Mutating a nanobody against a bacterial thioesterase

An aspartate sits in a loop just past a helix on the target, a thioesterase from Gammaproteobacteria, placing a negative charge beside a patch of leucines. The starting nanobody (VHH) covered this patch and reached a neighboring strand. Nothing was tested at the bench, so all structures and effects on binding described here are computed.

Target sequence: MSSASQGISPKVEQATLLFESPVLPEWIDYNGHMNDACYVIAFSQAVDGFMSLIDLNEAFREQHSVSIYTLQSMVSYLQEVSEGQNIAIKGQLLESDAKKLRLFLTMYHADTHDKLATMETLLLHMDMKIHKATPFLPHTLSLVEAIQAAHNKLETPSNAGKPISLKRI

Starting nanobody: QVQLVETGGGLVQAGGSLRLSCATSGFTYRVIKAGWYRQAPGKERELVASILPFDLTLYADSVKGRFTISRDNAKNTISLEMNSLKPDDTAVYYCNIILVGPVRYNNWGQGTQVTVSS

Predicted starting complex, target first:
Amino acid sequence: MSSASQGISPKVEQATLLFESPVLPEWIDYNGHMNDACYVIAFSQAVDGFMSLIDLNEAFREQHSVSIYTLQSMVSYLQEVSEGQNIAIKGQLLESDAKKLRLFLTMYHADTHDKLATMETLLLHMDMKIHKATPFLPHTLSLVEAIQAAHNKLETPSNAGKPISLKRI
Amino acid sequence: QVQLVETGGGLVQAGGSLRLSCATSGFTYRVIKAGWYRQAPGKERELVASILPFDLTLYADSVKGRFTISRDNAKNTISLEMNSLKPDDTAVYYCNIILVGPVRYNNWGQGTQVTVSS
């Protein structure tokens, strides 16, 4: 169906699928479970998926001498997952401005739909010629704004923006 | 191997129409974004139209109302219907897809030439 406008009727919006994979053998620790660092590797692949969604992939970054730097990330680990089980990571753009993105990623078990982990990350757009923060190029910003508008309709994840603490908040 | 094959280009008079098609193959991961881009001589490649998640579409201002992007997942094809063509639409047109898997691709085909005569 062709869509010359932003949809004919509202759909229930949901976080965007950014990465899926089986848990790879090289991700497994001696207990047969996915290693903590490898959750972050998978989340990094999801961030690359988001960069591609906004046309900020490697080729574009080289062509325009720009990059995305991670300023801050917080990972919460919720459940173990074993080799050969399938994972999916969905992303929700929590906020954005001319230079920055705050992205909330949730890793799910693809078959049971259990939440396995989350990562909240703050990303900065960089001009690589002068090594300073710079606004997104107009094309990229249009894509960011479109995704932000769609994701603004979602509930904020319950643990977004919460500090690391002994208290369950 | 991911492959993208653009077809449907050609020579057309101003005000005419063309339908471009992109056959995609060689992957098992889901497509999260599909798009058409174009490059005129001496210019940078620019976005023409994209299909984003949740059937959202984005068009360049210069083609809004004249071009329509669509995707048929069963046939793995991405189409661009181009109406009311102008000489300024003359370019090589490329399709592109973004996948969700762990495989990185340089996902550009050879392109298809569209030439709009006045």

Residues are numbered sequentially along each chain, without an antibody numbering scheme, and mutations are always in the nanobody. Each trial was made on, and compared with, the working design, meaning the best one so far.

The first trial was Lys33Asn in CDR1. The lysine formed a salt bridge with that aspartate, target Asp55, and both packed against target Leu53 and hydrogen-bonded to its backbone. The mutation was expected to reduce affinity and was dropped. No reliable binding pose emerged, plausibly because a short, neutral asparagine cannot replace the charge pair.

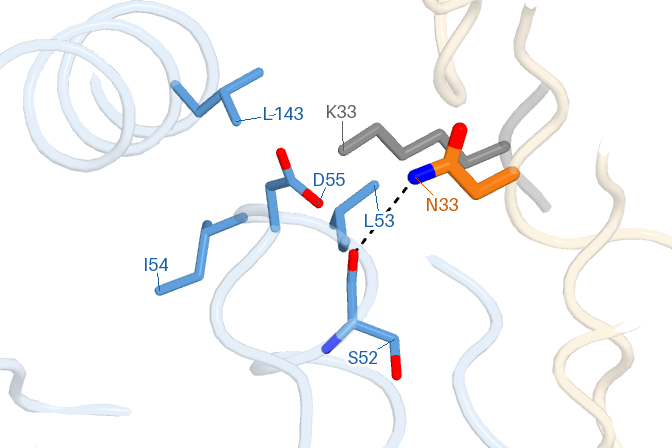
Lys33Asn near target Leu53 and Asp55, with the old side chain gray, the new one orange and target residues blue. Here and below, any dashes link polar atoms that lie close in one sampled model; the text goes by what most predictions agree on, which may be fewer bonds.

Phe54Asp changed a CDR2 residue that rested against target Gln14. It scored above the starting nanobody and became the working design. The aspartate only grazed target Pro10, Val12, Gln14 and Thr16, while nanobody Arg104 gained packing against target Asp48. This largely polar stretch may be a poor setting for an aromatic ring.

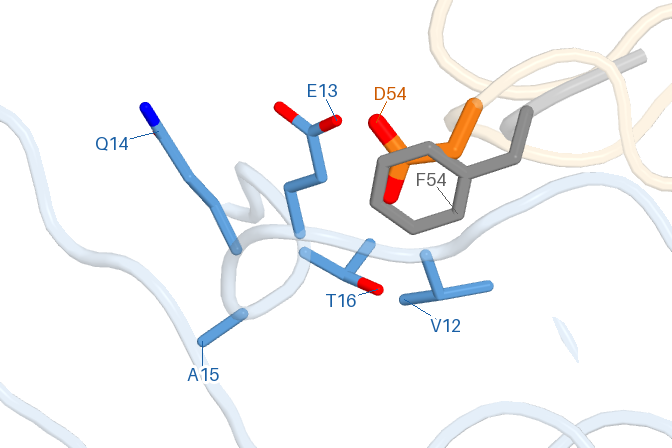
Phe54Asp beside target Val12, Gln14 and Thr16.

Ile32 in CDR1 made only glancing contact with target Leu17, Gly49 and Leu53. Trial 3, Ile32Asp, was computed to be unfavorable and was discarded. The model found no convincing pose. Burying a carboxylate among nonpolar groups costs it its water, which probably explains the result.

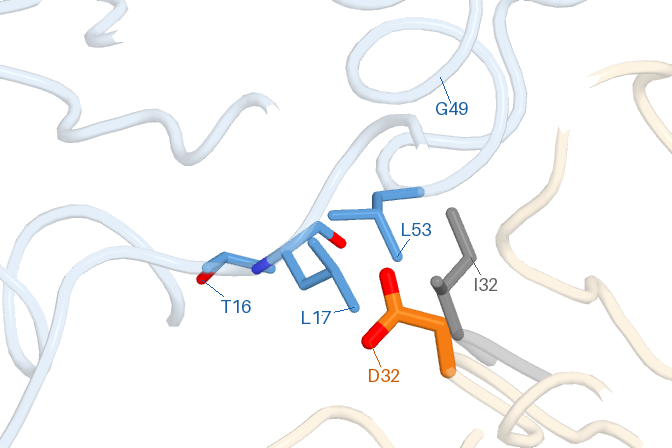
Ile32Asp with target Leu17, Gly49 and Leu53.

Trial 4 replaced the same loosely fitting isoleucine through Ile32Leu. This was expected to enhance affinity and was kept. Leucine packed against target Gly49 and Leu53, suggesting that branching one carbon farther out suits this hollow. Elsewhere, nanobody Tyr29 and Arg30 gained contacts with target Glu20, and Leu52 with target Ile147, although Tyr37 lost its hydrogen bond to target Asp55.

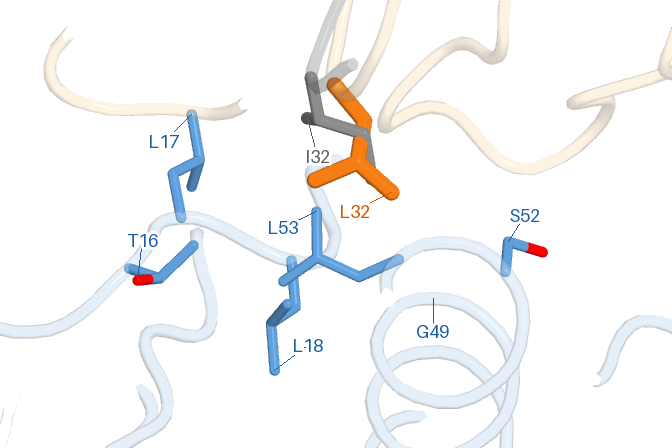
Ile32Leu among target Leu18, Gly49 and Leu53.

Trial 5 combined Tyr29Gln in CDR1 with Arg104Thr in CDR3. The tyrosine lay against target Glu20. The arginine formed a salt bridge with target Asp48, packed on target Gly49 and hydrogen-bonded to the backbone of target Leu18 and Gln45. The pair scored above the working design, and both were carried forward.

Gln29 made no lasting contact, while Thr104 nestled against target Gly49 and Ser52, hydrogen-bonding to the serine. Nanobody Gly101 gained a backbone-to-backbone hydrogen bond with target Glu20 and Tyr37 recovered its bond, though a few other contacts lapsed. A smaller residue may have let CDR3 settle against the strand, but neither mutation can be credited alone.

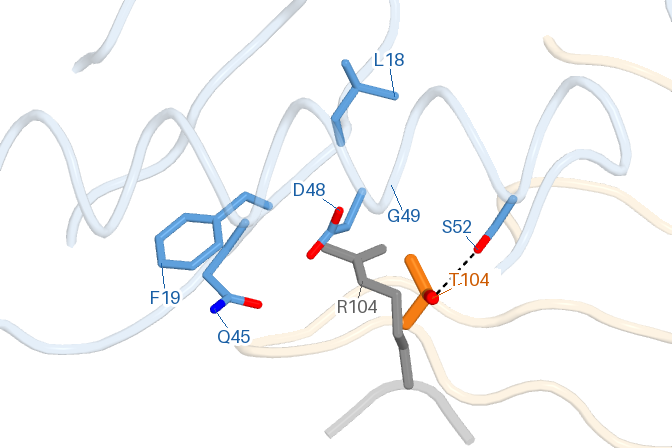
Arg104Thr with target Gln45, Asp48, Gly49 and Ser52.

Trial 6 paired Lys33Asn with Tyr105Thr in CDR3. The lysine still held target Leu53 and Asp55, whereas the tyrosine had no stable partner. The combination was computed to be unfavorable and was not adopted. Asn33 kept the packing on target Leu53 but lost both polar interactions, and Thr105 made no steady contact. Given trial 1, losing the lysine was the likelier cause.

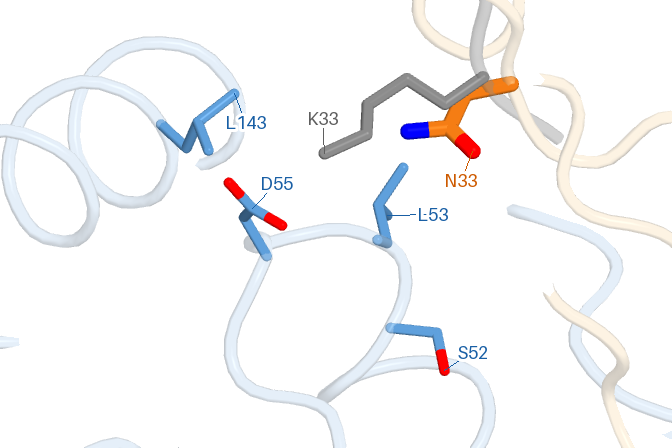
Lys33Asn beside target Ser52, Leu53 and Asp55.

In trial 7, Tyr105Thr was joined by Thr57Leu in CDR2. Neither original residue touched the target consistently. Together the mutations were expected to enhance affinity, and both entered the working design. Leu57 reached target Ser2, and Thr105 stayed out of contact. Nanobody Leu32 gained packing on target Leu18, while Thr104 lost its packing on target Ser52. The added leucine contacts may have helped, though chain ends are often mobile and the two mutations were not separated.

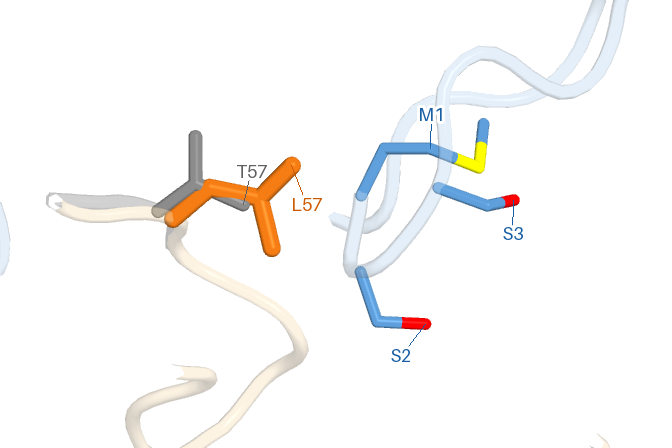
Thr57Leu near target Met1, Ser2 and Ser3.

Lys33Asp, in trial 8, reversed the charge of the residue that bonded to target Asp55 and the backbone of target Leu53. It scored far below the working design and was rejected. No dependable pose was found. A carboxylate facing another carboxylate and a backbone carbonyl would probably add repulsion to the loss of the salt bridge.

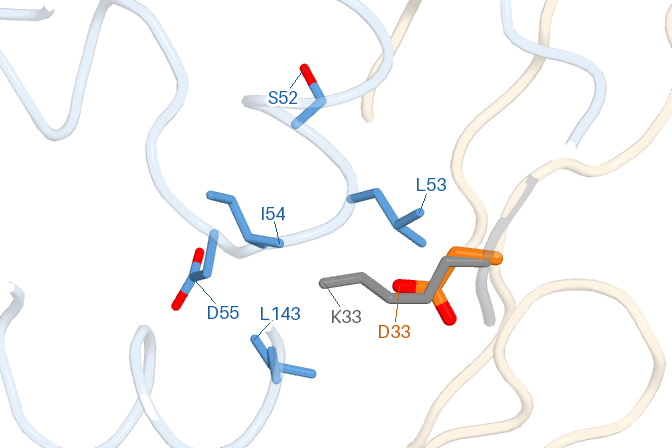
Lys33Asp with target Leu53, Ile54 and Asp55.

Trial 9 made two CDR2 mutations, Pro53Ala and Leu56Val. The proline sat against target Thr16 and Leu53, and the leucine against target Ala146. The model expected the pair to reduce affinity, so it was set aside. Val56 still reached target Ala146, but Ala53 merely brushed target Thr16. Losing the proline's packing and rigidity is a reasonable explanation, although the valine may have contributed.

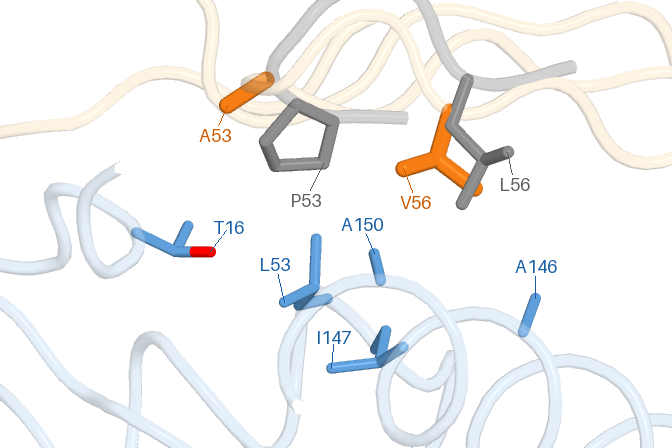
Pro53Ala and Leu56Val with target Thr16, Leu53 and Ala146.

Arg30Lys and Lys33Asn, both in CDR1, made up trial 10. The arginine lay along target Leu17 and formed a salt bridge with target Glu20, while the lysine engaged target Leu53 and Asp55. This variant was computed to be strongly unfavorable and was dropped. The nanobody shifted, with Lys30 keeping both of the arginine's contacts and Asn33 only the packing on target Leu53. Losing Lys33 probably mattered again, but the contacts do not explain the larger penalty.

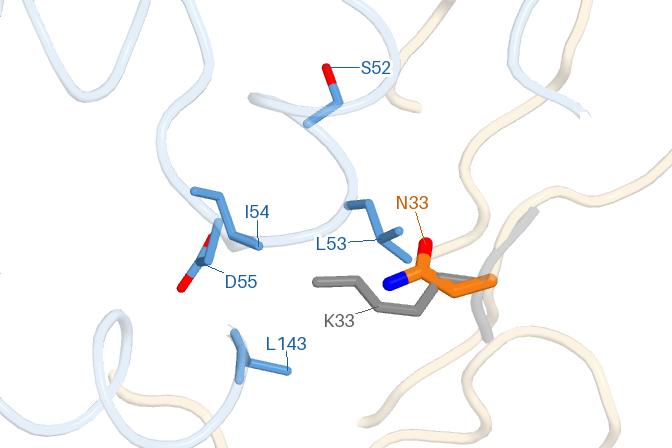
Lys33Asn near target Leu53 and Asp55.

Trial 11 was Asp54Asn, at a residue that now packed against target Val12. It scored level with the working design, so the aspartate stayed. Asn54 made hydrogen bonds with target Lys11, Val12 and Glu13, and nanobody Asp55 gained a salt bridge with target Lys11. On an exposed loop, such bonds may do little more than replace bonds to water.

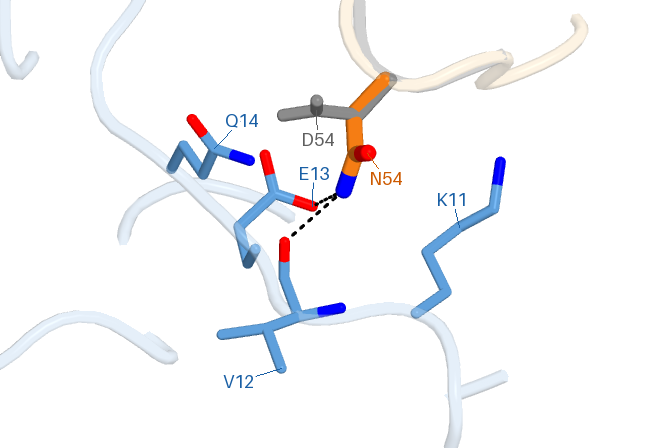
Asp54Asn beside target Lys11, Val12 and Glu13.

Asp54Arg, in trial 12, put a positive charge in place of that same aspartate beside target Val12. It was expected to leave affinity about unchanged and was not kept. Arginine lay against target Lys11 and Gln14 and hydrogen-bonded to the backbone of target Val12. With negative, neutral and positive residues faring alike, the earlier gain probably came from replacing phenylalanine with something polar.

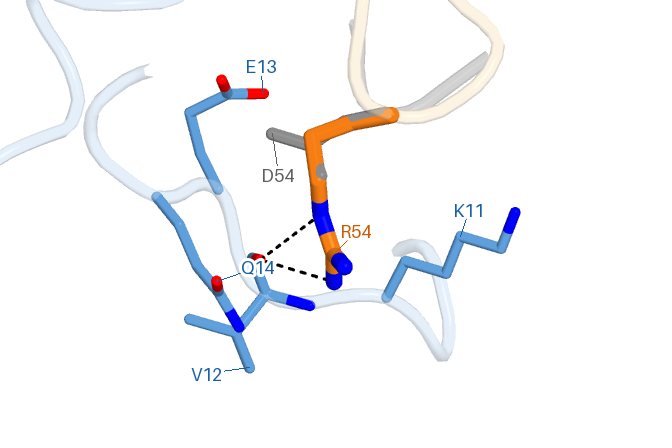
Asp54Arg beside target Lys11, Val12 and Gln14.

Leu52 in CDR2 rested on Leu143 in a target helix, and trial 13 enlarged it through Leu52Phe. The mutation was computed to be unfavorable, and leucine was retained. The ring touched target Leu53, Leu143 and Ile147, but the pose moved. Despite new contacts elsewhere, nanobody Pro53, Leu56 and Leu58 each lost a packing partner, suggesting that the extra bulk displaced its neighbors.

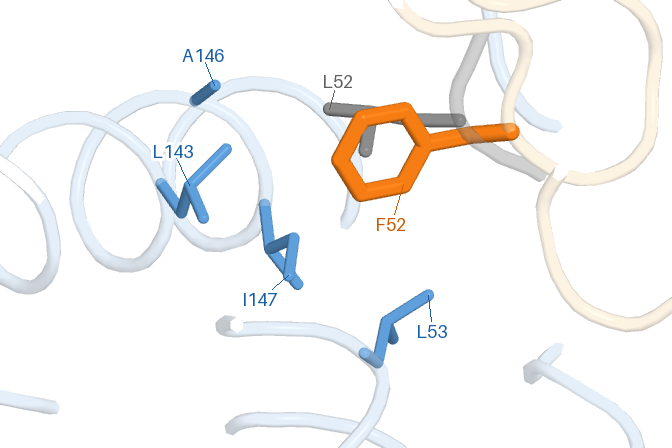
Leu52Phe among target Leu53, Leu143 and Ile147.

Trial 14, Pro102Asp, altered a CDR3 proline that packed against target Ser21. It scored below the working design and was discarded. The aspartate found no steady partner and the pose changed. Nanobody Val103 gained contacts, but Ile98 and Thr104 lost packing, and the backbone bond between Gly101 and target Glu20 broke. The proline may hold the loop in shape for that bond.

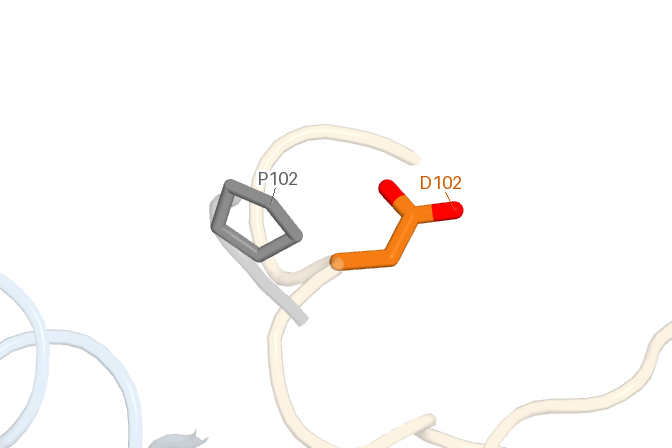
Pro102Asp with the old binder laid onto the new pose and no target residue close enough to be drawn.

Gly101Asn, in trial 15, added a side chain to the residue whose backbone bonded to that of target Glu20. It was expected to reduce affinity, so glycine stayed. Asparagine packed on target Glu20 without the backbone bond, and in the shifted pose nanobody Leu32, Ile98 and Val100 each lost a contact. Glycine's small size and flexibility probably permit a close approach to the strand.

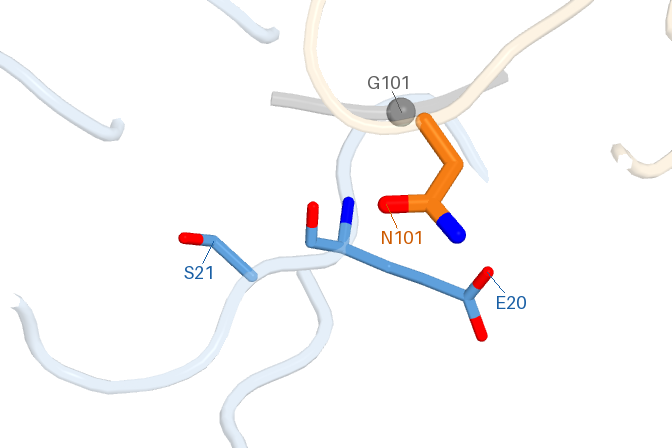
Gly101Asn beside target Glu20 and Ser21.

Trial 16, Ile98Val, shortened a CDR3 residue that packed on target Ser52. The computed effect was about neutral, and isoleucine was kept. Valine made only faint contact with the serine, while nanobody Lys33 gained a hydrogen bond to the serine's backbone. Either the changes offset each other or the lost packing was worth little.

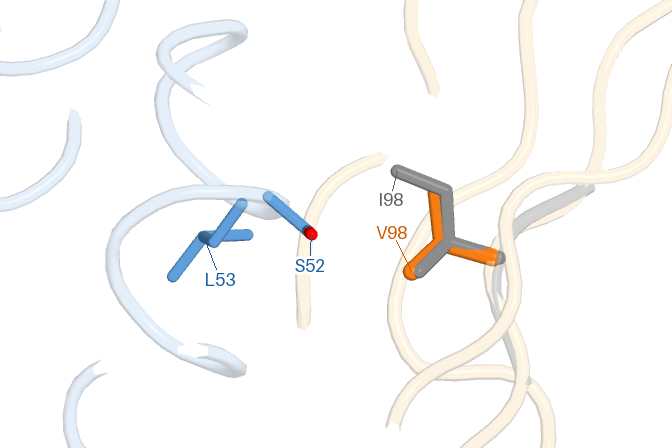
Ile98Val near target Ser52 and Leu53.

Leu32Lys, in trial 17, replaced the leucine lodged against target Leu18 and Leu53. It was expected to reduce affinity sharply and was rejected. Lysine preserved both packing contacts and added hydrogen bonds to the backbone of target Leu18 and Gly49. These probably could not repay the cost of burying a charge, in keeping with the result for aspartate here.

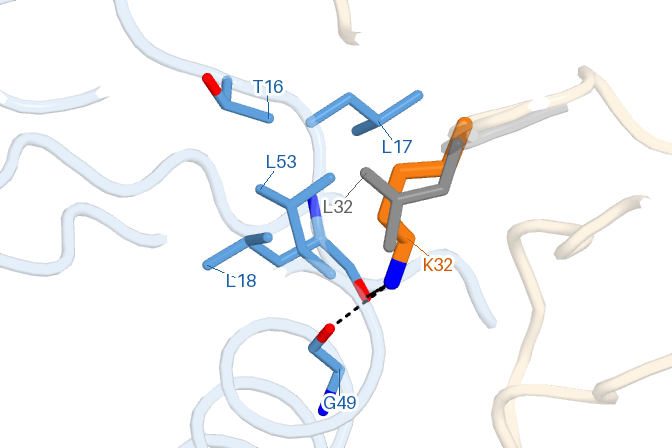
Leu32Lys among target Leu18, Gly49 and Leu53.

Trial 18 combined Leu58Phe in CDR2 with Val103Ile in CDR3. The leucine lay on target Ser142 and Leu143, and the valine only skimmed target Gln45. The pair scored about the same as the working design and was not adopted. Phe58 kept the leucine's contacts and added target Ala146, while Ile103 remained marginal. Both sites seem to have room for bulk, with no evident reward.

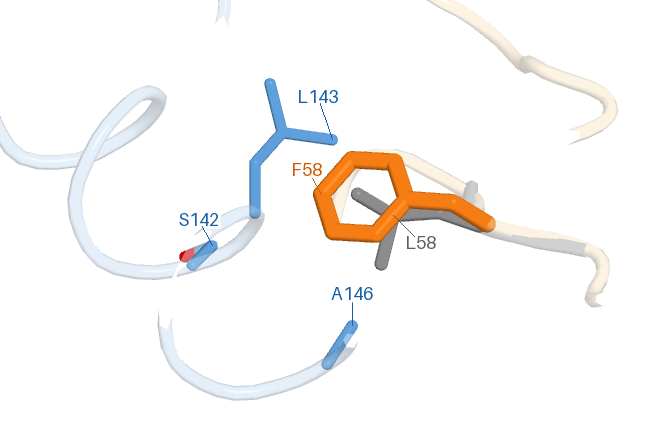
Leu58Phe against target Ser142, Leu143 and Ala146.

The best design overall was the one from trial 7, carrying Tyr29Gln, Ile32Leu, Phe54Asp, Thr57Leu, Arg104Thr and Tyr105Thr. It scored far above the starting nanobody, and its interface was predicted with confidence.

Final nanobody: QVQLVETGGGLVQAGGSLRLSCATSGFTQRVLKAGWYRQAPGKERELVASILPDDLLLYADSVKGRFTISRDNAKNTISLEMNSLKPDDTAVYYCNIILVGPVTTNNWGQGTQVTVSS

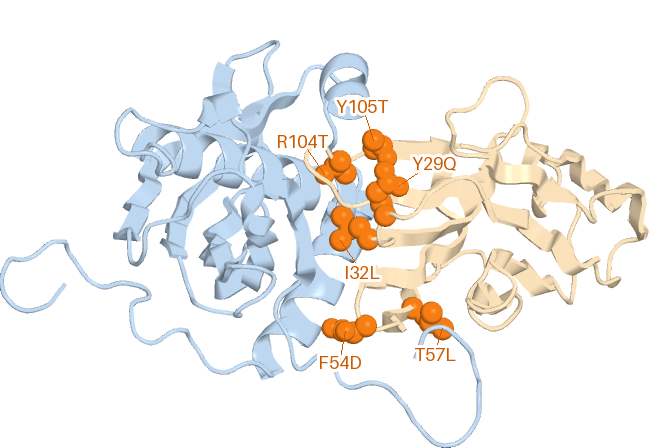
The whole final complex, with the target pale blue, the nanobody pale orange and side chains that differ from the start as orange spheres.

For this target, the predictions favor an interface centered on two adjacent nanobody residues: lysine at position 33, pairing with target Asp55 and the backbone of target Leu53, and leucine at 32, against target Leu18 and Leu53. In CDR3 they favor Gly101 and Pro102, which appear to support the backbone bond to target Glu20, and in CDR2 they favor leucine at 52 on target Leu143. Nanobody Arg30, Tyr37 and Val100 also line the modelled interface, though none was tested alone. Proline at 53 and threonine at 104 are supported only by paired mutations. Position 54 appears to want a polar residue of any charge, and 58, 98 and 103 tolerated modest hydrophobic swaps.

The predictions argue against giving up the positive charge at 33, burying either charge at 32, placing phenylalanine at 52 or 54, and disturbing the glycine and proline of CDR3. They favor a snug fit that preserves the pose over simply adding contacts.